User: The target is a lipoyl-binding domain-containing protein from Chloroflexota: MIISPMPGVIMDIAVKPGDKVEVKQPICALEAMKMKNIIRSNREGVVASVEVSDGQRVPYGAVIIRFA

The starting nanobody, numbered sequentially like the target: QVQLVESGGGLVQAGDSLRLSCAASGRTFSLKAMAWFRQAPGKEREFVAAINLSIEATYYADSVRGRFTISKDNAKNTVNLRMNSLKSEDTAIYYCAASSRFSPALYDKLEGYNYWGQGTQVTVSS

Computed backbone of the complex, before any changes:
């Protein structure tokens, strides 16, 4: 799974269930302290689920996507 | 309000490479997505590749994955499609498409795009 590395607001979700992702592929952005941080996959895989929504505030460790 | 012009098409042999370019002009700062679709004679227009312009995520049809690369040239409002290892099945008119919105559900659908270029012909001979 891919988790949020810090508290912030989810934006620009770029994947859906069924998408094939590669290592370092952008998954979404996380806005923290007026900075947009690009969240990237750390592995190859197929997205099983997207656990967040655009605009959602998340804590450190929140699950963003799960792999099949 | 956005105009798209494709270039780089031509006649090549199987195994060759080509680079297509799509230049966007007009109110381009509002664009969130760009894509390439293609249409072979007698077939429906099909998805080839897309890019989310906000975070530069890229997407590919399975038939081109590993052979084609979509990329953005930030300096020129241009999106490119580098096509390696071309096959006769890649013969088609290639269309650039753009949208002021990106949707994970629609990046590979015609209805996800509201601006279209006029197309550039790519012909791959065996």

Advisor: Every structure and outcome here is computed, with binding judged from scores of predicted interfaces and never measured.

User: What happens with arginine in place of the binder's Ser54, serine in place of Ala57, isoleucine in place of Pro104 and tryptophan in place of Tyr107?

Advisor: In CDR2, Ser54 hydrogen-bonds to the target's Asp12 and Lys36, and Ala57 rests on Pro26. In CDR3, Pro104 lies against target residues Ile13, Ala14 and Val15, its backbone hydrogen-bonding to Lys16, while Tyr107 hydrogen-bonds to Lys16 and Asp19. Predicted affinity is far lower. The mutant has no reliable placement on the target, and no single swap can be blamed.

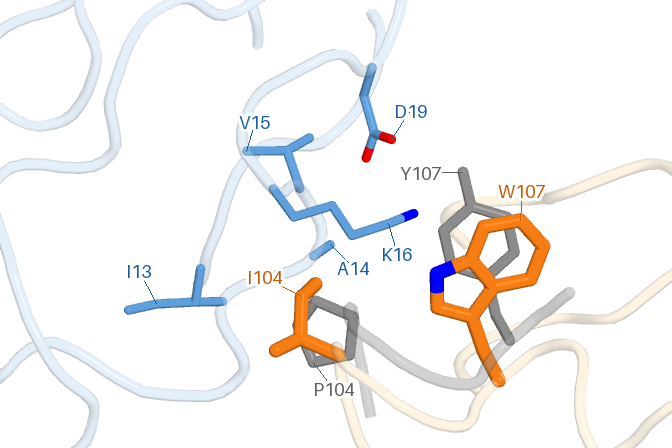
Isoleucine for Pro104 and tryptophan for Tyr107 near target Ile13 to Lys16 and Asp19, with old side chains gray, new ones orange and target residues blue. Only one of the repeated predictions is pictured each time, with dashes for its possible hydrogen bonds; the text follows the consensus of the predictions, so the two can differ.

User: What about only arginine in place of Pro104?

Advisor: This replaces the compact ring lying along the target's Ile13 to Val15. The mutant is inferior by the score, and its docking is uncertain. A long, flexible side chain may be a poor substitute for proline in this arrangement of the loop.

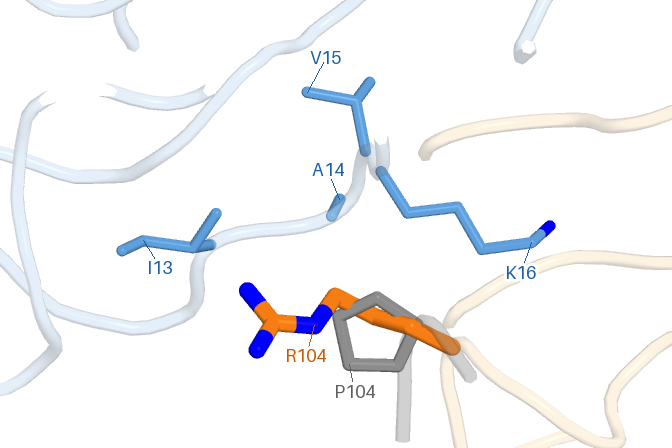
Arginine for Pro104, with target Ile13 to Lys16.

User: And glycine in place of Pro104?

Advisor: That strips away the side chain touching the same target stretch. The swap is computed to be strongly unfavorable, with no dependable binding geometry. Glycine probably gives up both proline's nonpolar surface and its restraint on the backbone.

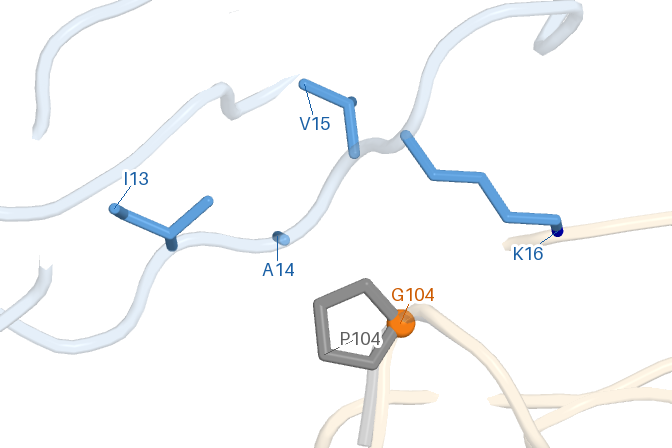
Glycine for Pro104, overlaid on the parent's pose by target Ile13 to Lys16.

User: How does leucine in place of Tyr107 fare?

Advisor: Tyr107 leans on the target's Asp19 and hydrogen-bonds to it and Lys16. Predicted affinity is much lower, and the model cannot settle on a complex. Leucine has neither a ring nor a hydroxyl, so it likely offers these charged residues little in this pose.

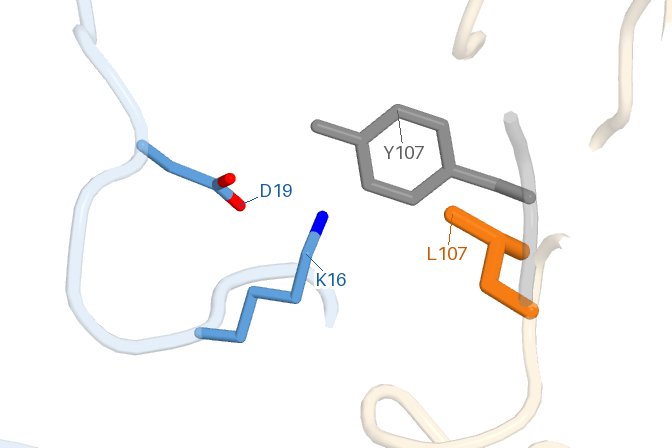
Leucine for Tyr107, with target Lys16 and Asp19.

User: What does glutamate in place of Tyr59 do?

Advisor: This CDR2 tyrosine touches the target's Ala14 and hydrogen-bonds to its backbone. The mutant is inferior by the score. Glu59 makes neither contact and sits near the target's Asp19, while the binder's Pro104 loses touch with Val15. Repulsion between the carboxylates plausibly adds to the cost of the lost contacts.

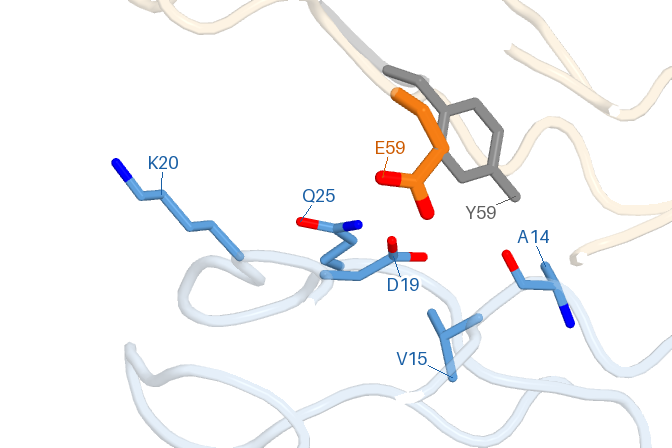
Glutamate for Tyr59, with target Ala14, Val15, Asp19 and Lys20.

User: What about tyrosine in place of Asn52?

Advisor: Asn52, also in CDR2, only grazes the target's Ala14. Predicted affinity is about unchanged, and the parent sequence stays. Tyr52 lies against Asp12 and Ala14 and hydrogen-bonds to Asp12, but the binder's Ser54 loses its bonds to Asp12 and Lys36. The gain and loss appear to cancel.

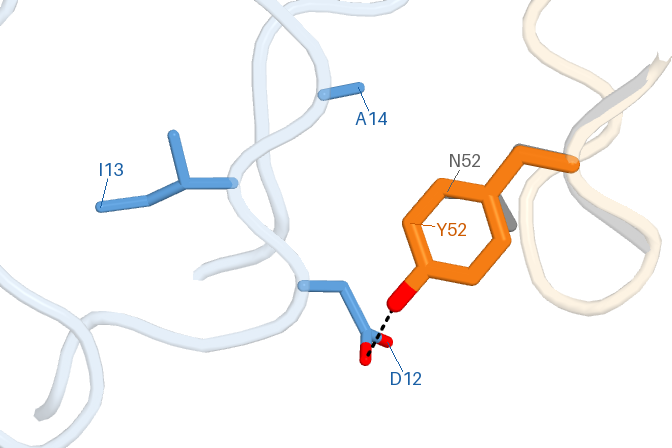
Tyrosine for Asn52, with target Asp12, Ile13 and Ala14.

User: And isoleucine in place of Pro104, by itself?

Advisor: The proline covering the target's Ile13 to Val15 gives way to a branched hydrocarbon. This mutant is far inferior by the score and has no trustworthy pose. Nonpolar character is apparently insufficient, so proline's shape or stiffness may matter. This swap alone could account for the first mutant's result, though that does not clear its companions.

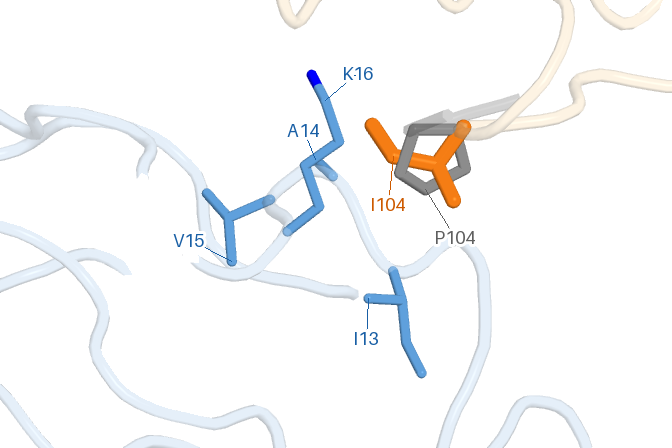
Isoleucine for Pro104, with target Ile13 to Lys16.

User: What comes of leucine in place of Ile55?

Advisor: Ile55 in CDR2 nestles against the target's Asp12, Ala14, Pro26, Cys28 and Ile38. The swap is computed to be favorable, and this mutant becomes the parent sequence. Leu55 keeps those neighbors except Ala14, and the binder's Ser54 loses its bond to Asp12. The contacts do not explain the gain, although leucine's different branching may suit this largely hydrophobic patch.

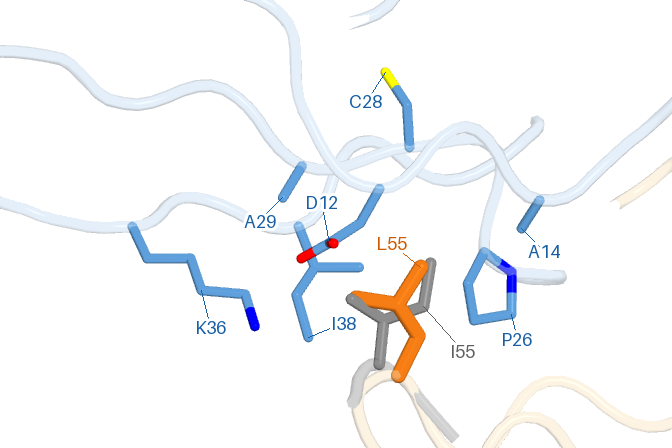
Leucine for Ile55, with target Asp12, Ala14, Pro26, Cys28 and Ile38.

User: With Leu55 present, what about arginine in place of Pro104?

Advisor: Here Pro104 touches the target's Ile13 and Val15, with its backbone bonded to Lys16. Predicted affinity is far lower. Arg104 retains the packing and forms a salt bridge with the target's Asp54, but the backbone hydrogen bond disappears. The new charge pair seems not to repay losing that bond and proline's rigidity.

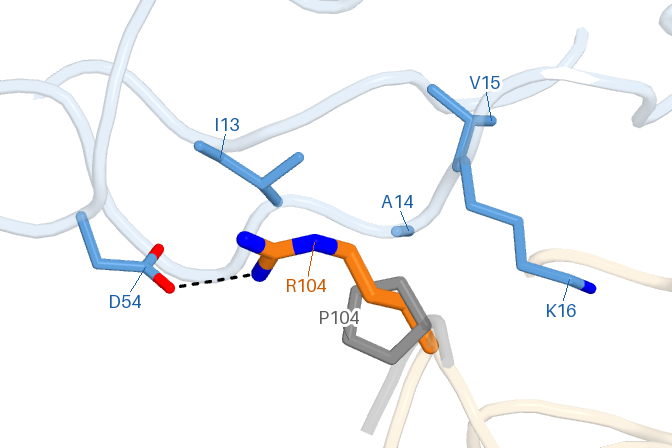
Arginine for Pro104, with target Ile13 to Lys16 and Asp54.

User: Suppose we combine histidine in place of Asn52, asparagine in place of Tyr59, arginine in place of Pro104 and tryptophan in place of Tyr107?

Advisor: On the target, Asn52 brushes Ala14, Tyr59 bonds to Ala14's backbone, Pro104 holds Ile13, Val15 and Lys16, and Tyr107 bonds to Lys16 and Asp19. The mutant is superior by the score, so all these swaps join Leu55 in the parent sequence.

The pose shifts. His52 hydrogen-bonds to the target's Asp12, which also gains a salt bridge from the binder's Lys32 and packing from Phe102. Arg104 runs along Ala14, Val15 and Lys16 and pairs with Asp19, despite Lys16's nearby positive charge. Trp107 rests on Ala14, and Asn59 has no lasting contact. Leu55 trades Asp12 and Pro26 for Ala29, and Ser54 releases Lys36. No swap can be credited individually, but arginine's value at 104 appears to depend on its surroundings.

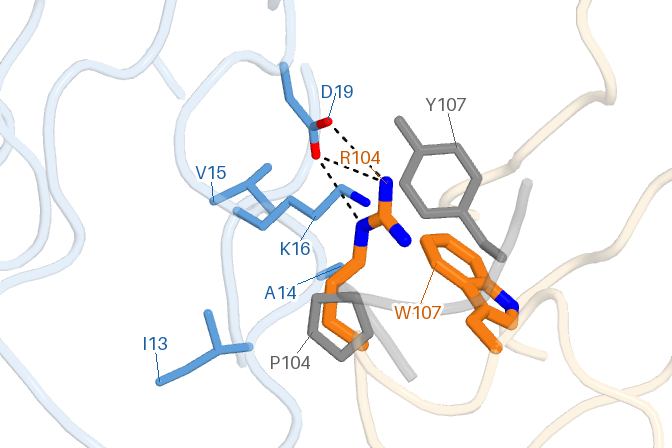
Arginine for Pro104 and tryptophan for Tyr107, with target Ile13 to Lys16 and Asp19.

User: What happens with arginine in place of His52, alanine in place of Ser54, methionine in place of Leu55 and histidine in place of Arg104?

Advisor: On the target, His52 bonds to Asp12, Ser54 skims Ile38, Leu55 sits on Cys28, Ala29 and Ile38, and Arg104 bridges to Asp19. The combination is computed to be highly unfavorable, with no credible docking. Several anchors change together, so the cause cannot be singled out.

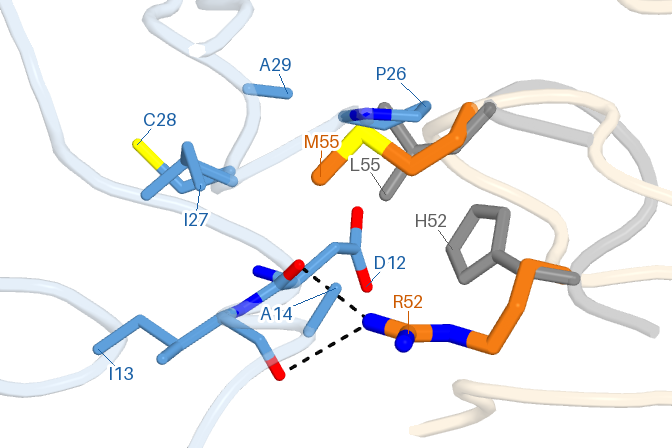
Methionine for Leu55 and arginine for His52, with target Asp12 to Ala14 and Pro26 to Ala29.

User: And tryptophan in place of Arg104?

Advisor: Arg104 stretches across the target's Ala14 to Lys16 and pairs with Asp19. Predicted affinity is much lower, and the binder's position becomes uncertain. A bulky, neutral indole cannot form that salt bridge, which may be important to the shifted pose.

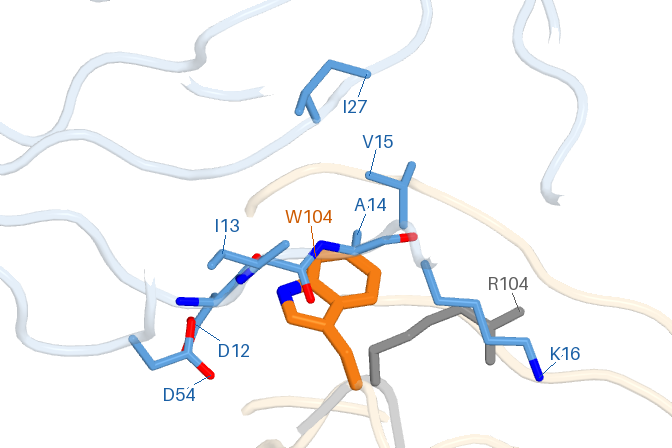
Tryptophan for Arg104, overlaid on the parent's pose by target Asp12 to Lys16.

User: How about phenylalanine in place of Arg104?

Advisor: This puts a smaller, wholly nonpolar ring where arginine meets the target's Lys16 and Asp19. The mutant is far inferior by the score, without a convincing complex. That suggests tryptophan's size is not the whole problem, and that relieving the like-charge contact with Lys16 is not enough.

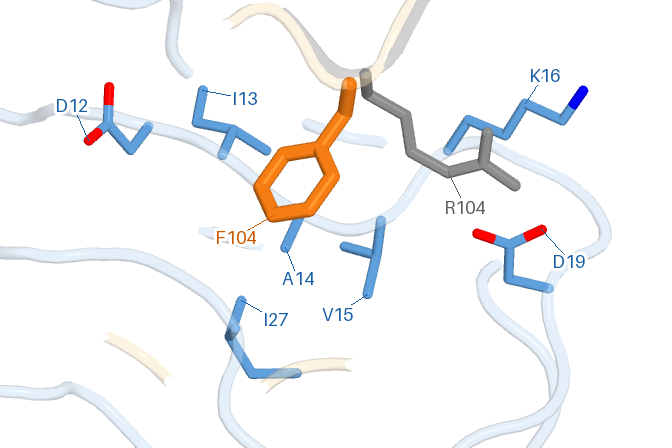
Phenylalanine for Arg104, overlaid on the parent's pose by target Ala14 to Lys16 and Asp19.

User: What about asparagine in place of His52, isoleucine in place of Leu55, tyrosine in place of Asn59 and glycine in place of Arg104?

Advisor: His52 holds the target's Asp12, Leu55 covers Cys28, Ala29 and Ile38, Asn59 has no steady partner, and Arg104 reaches Asp19. Predicted affinity is far lower. Tyr59 hydrogen-bonds to Lys16 and Asp19, Ile55 exchanges Ala29 for Pro26, and Ser54 regains Lys36. However, Asn52 scarcely meets Asp12, Gly104 only brushes Ile13 and Lys16, and the binder's Lys32 loses its salt bridge. Weaker attachment at the target's aspartates may outweigh the new bonds, though the swaps cannot be separated.

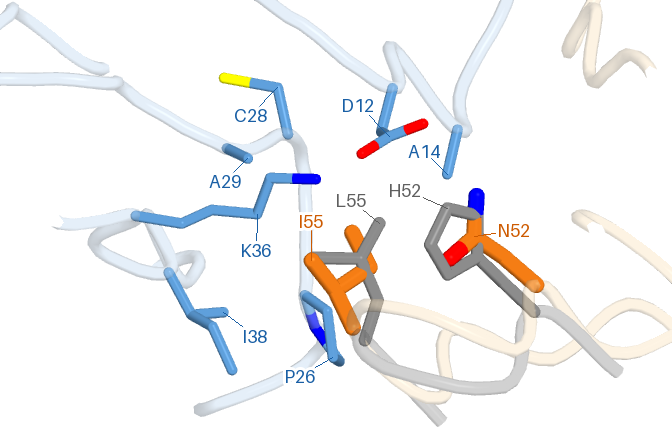
Isoleucine for Leu55 and asparagine for His52, with target Asp12, Pro26, Cys28, Ala29 and Ile38.

User: And tyrosine in place of Arg104?

Advisor: The arginine paired with the target's Asp19 gives way to a ring with a hydroxyl. The swap is computed to be strongly unfavorable, and no well-defined pose emerges. Along with the other aromatics, this suggests that the shifted pose depends on arginine's charge, its flexible reach, or both.

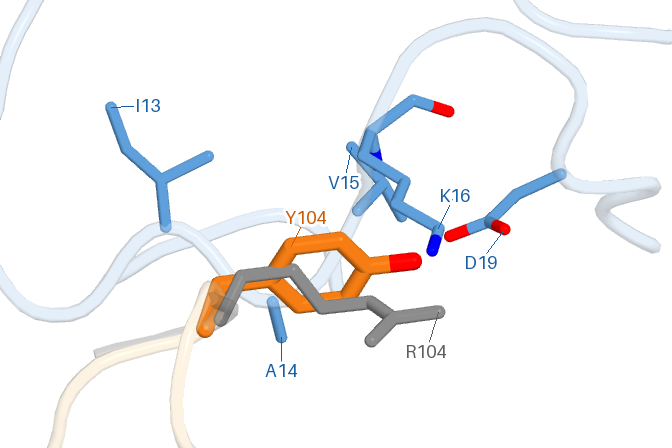
Tyrosine for Arg104, overlaid on the parent's pose by target Ile13 to Lys16 and Asp19.

User: What does tyrosine in place of Ser54 do?

Advisor: The binder's Ser54 makes only glancing contact with the target's Ile38. Predicted affinity is higher, and the mutant becomes the parent sequence. Tyr54 lies against Lys36 and Ile38 and hydrogen-bonds to Lys36's backbone, while the binder's Leu55 regains Pro26. The ring probably covers nonpolar surface on this strand that serine is too short to use.

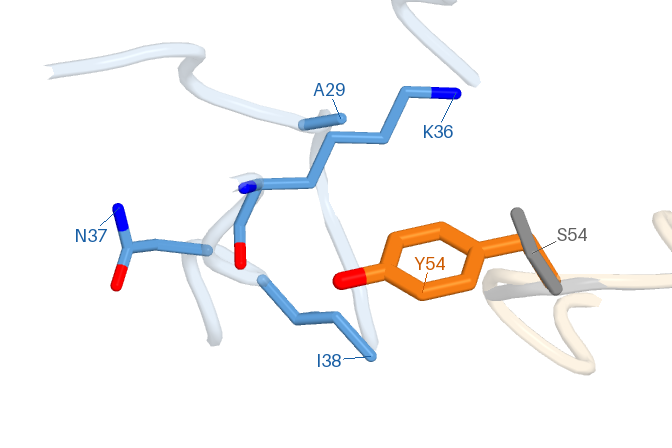
Tyrosine for Ser54, with target Ala29, Lys36, Asn37 and Ile38.

User: Which design is best overall?

Advisor: The Tyr54 mutant, which also carries His52, Leu55, Asn59, Arg104 and Trp107. It is far superior to the start by the score, and its interface is predicted with confidence.

Its sequence is: QVQLVESGGGLVQAGDSLRLSCAASGRTFSLKAMAWFRQAPGKEREFVAAIHLYLEATNYADSVRGRFTISKDNAKNTVNLRMNSLKSEDTAIYYCAASSRFSRALWDKLEGYNYWGQGTQVTVSS

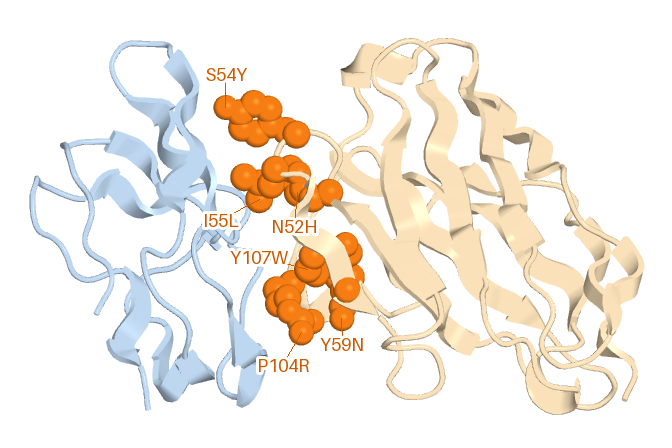
The final complex, with the target pale blue, the binder pale orange and side chains that differ from the start as orange spheres.

User: What does this target want from a binder?

Advisor: The predictions favor positive or hydrogen-bonding partners for its exposed aspartates: the binder's Lys32 and His52 at Asp12, and Arg104 at Asp19. They favor leucine at binder position 55 on the hydrophobic patch of Pro26, Cys28, Ala29 and Ile38, with Ala57 alongside, and tyrosine at 54 against Lys36 and Ile38. The binder's Phe102 and Trp107 cover the target's Ala14, though their individual contributions are untested.

The preferences in CDR3 depend on the pose. The starting arrangement favors Pro104 and Tyr107, while Arg104 comes out ahead only alongside His52, Asn59 and Trp107. The predictions disfavor glycine or isoleucine for Pro104, aromatics for Arg104, leucine for Tyr107, and glutamate at 59 near the target's Asp19.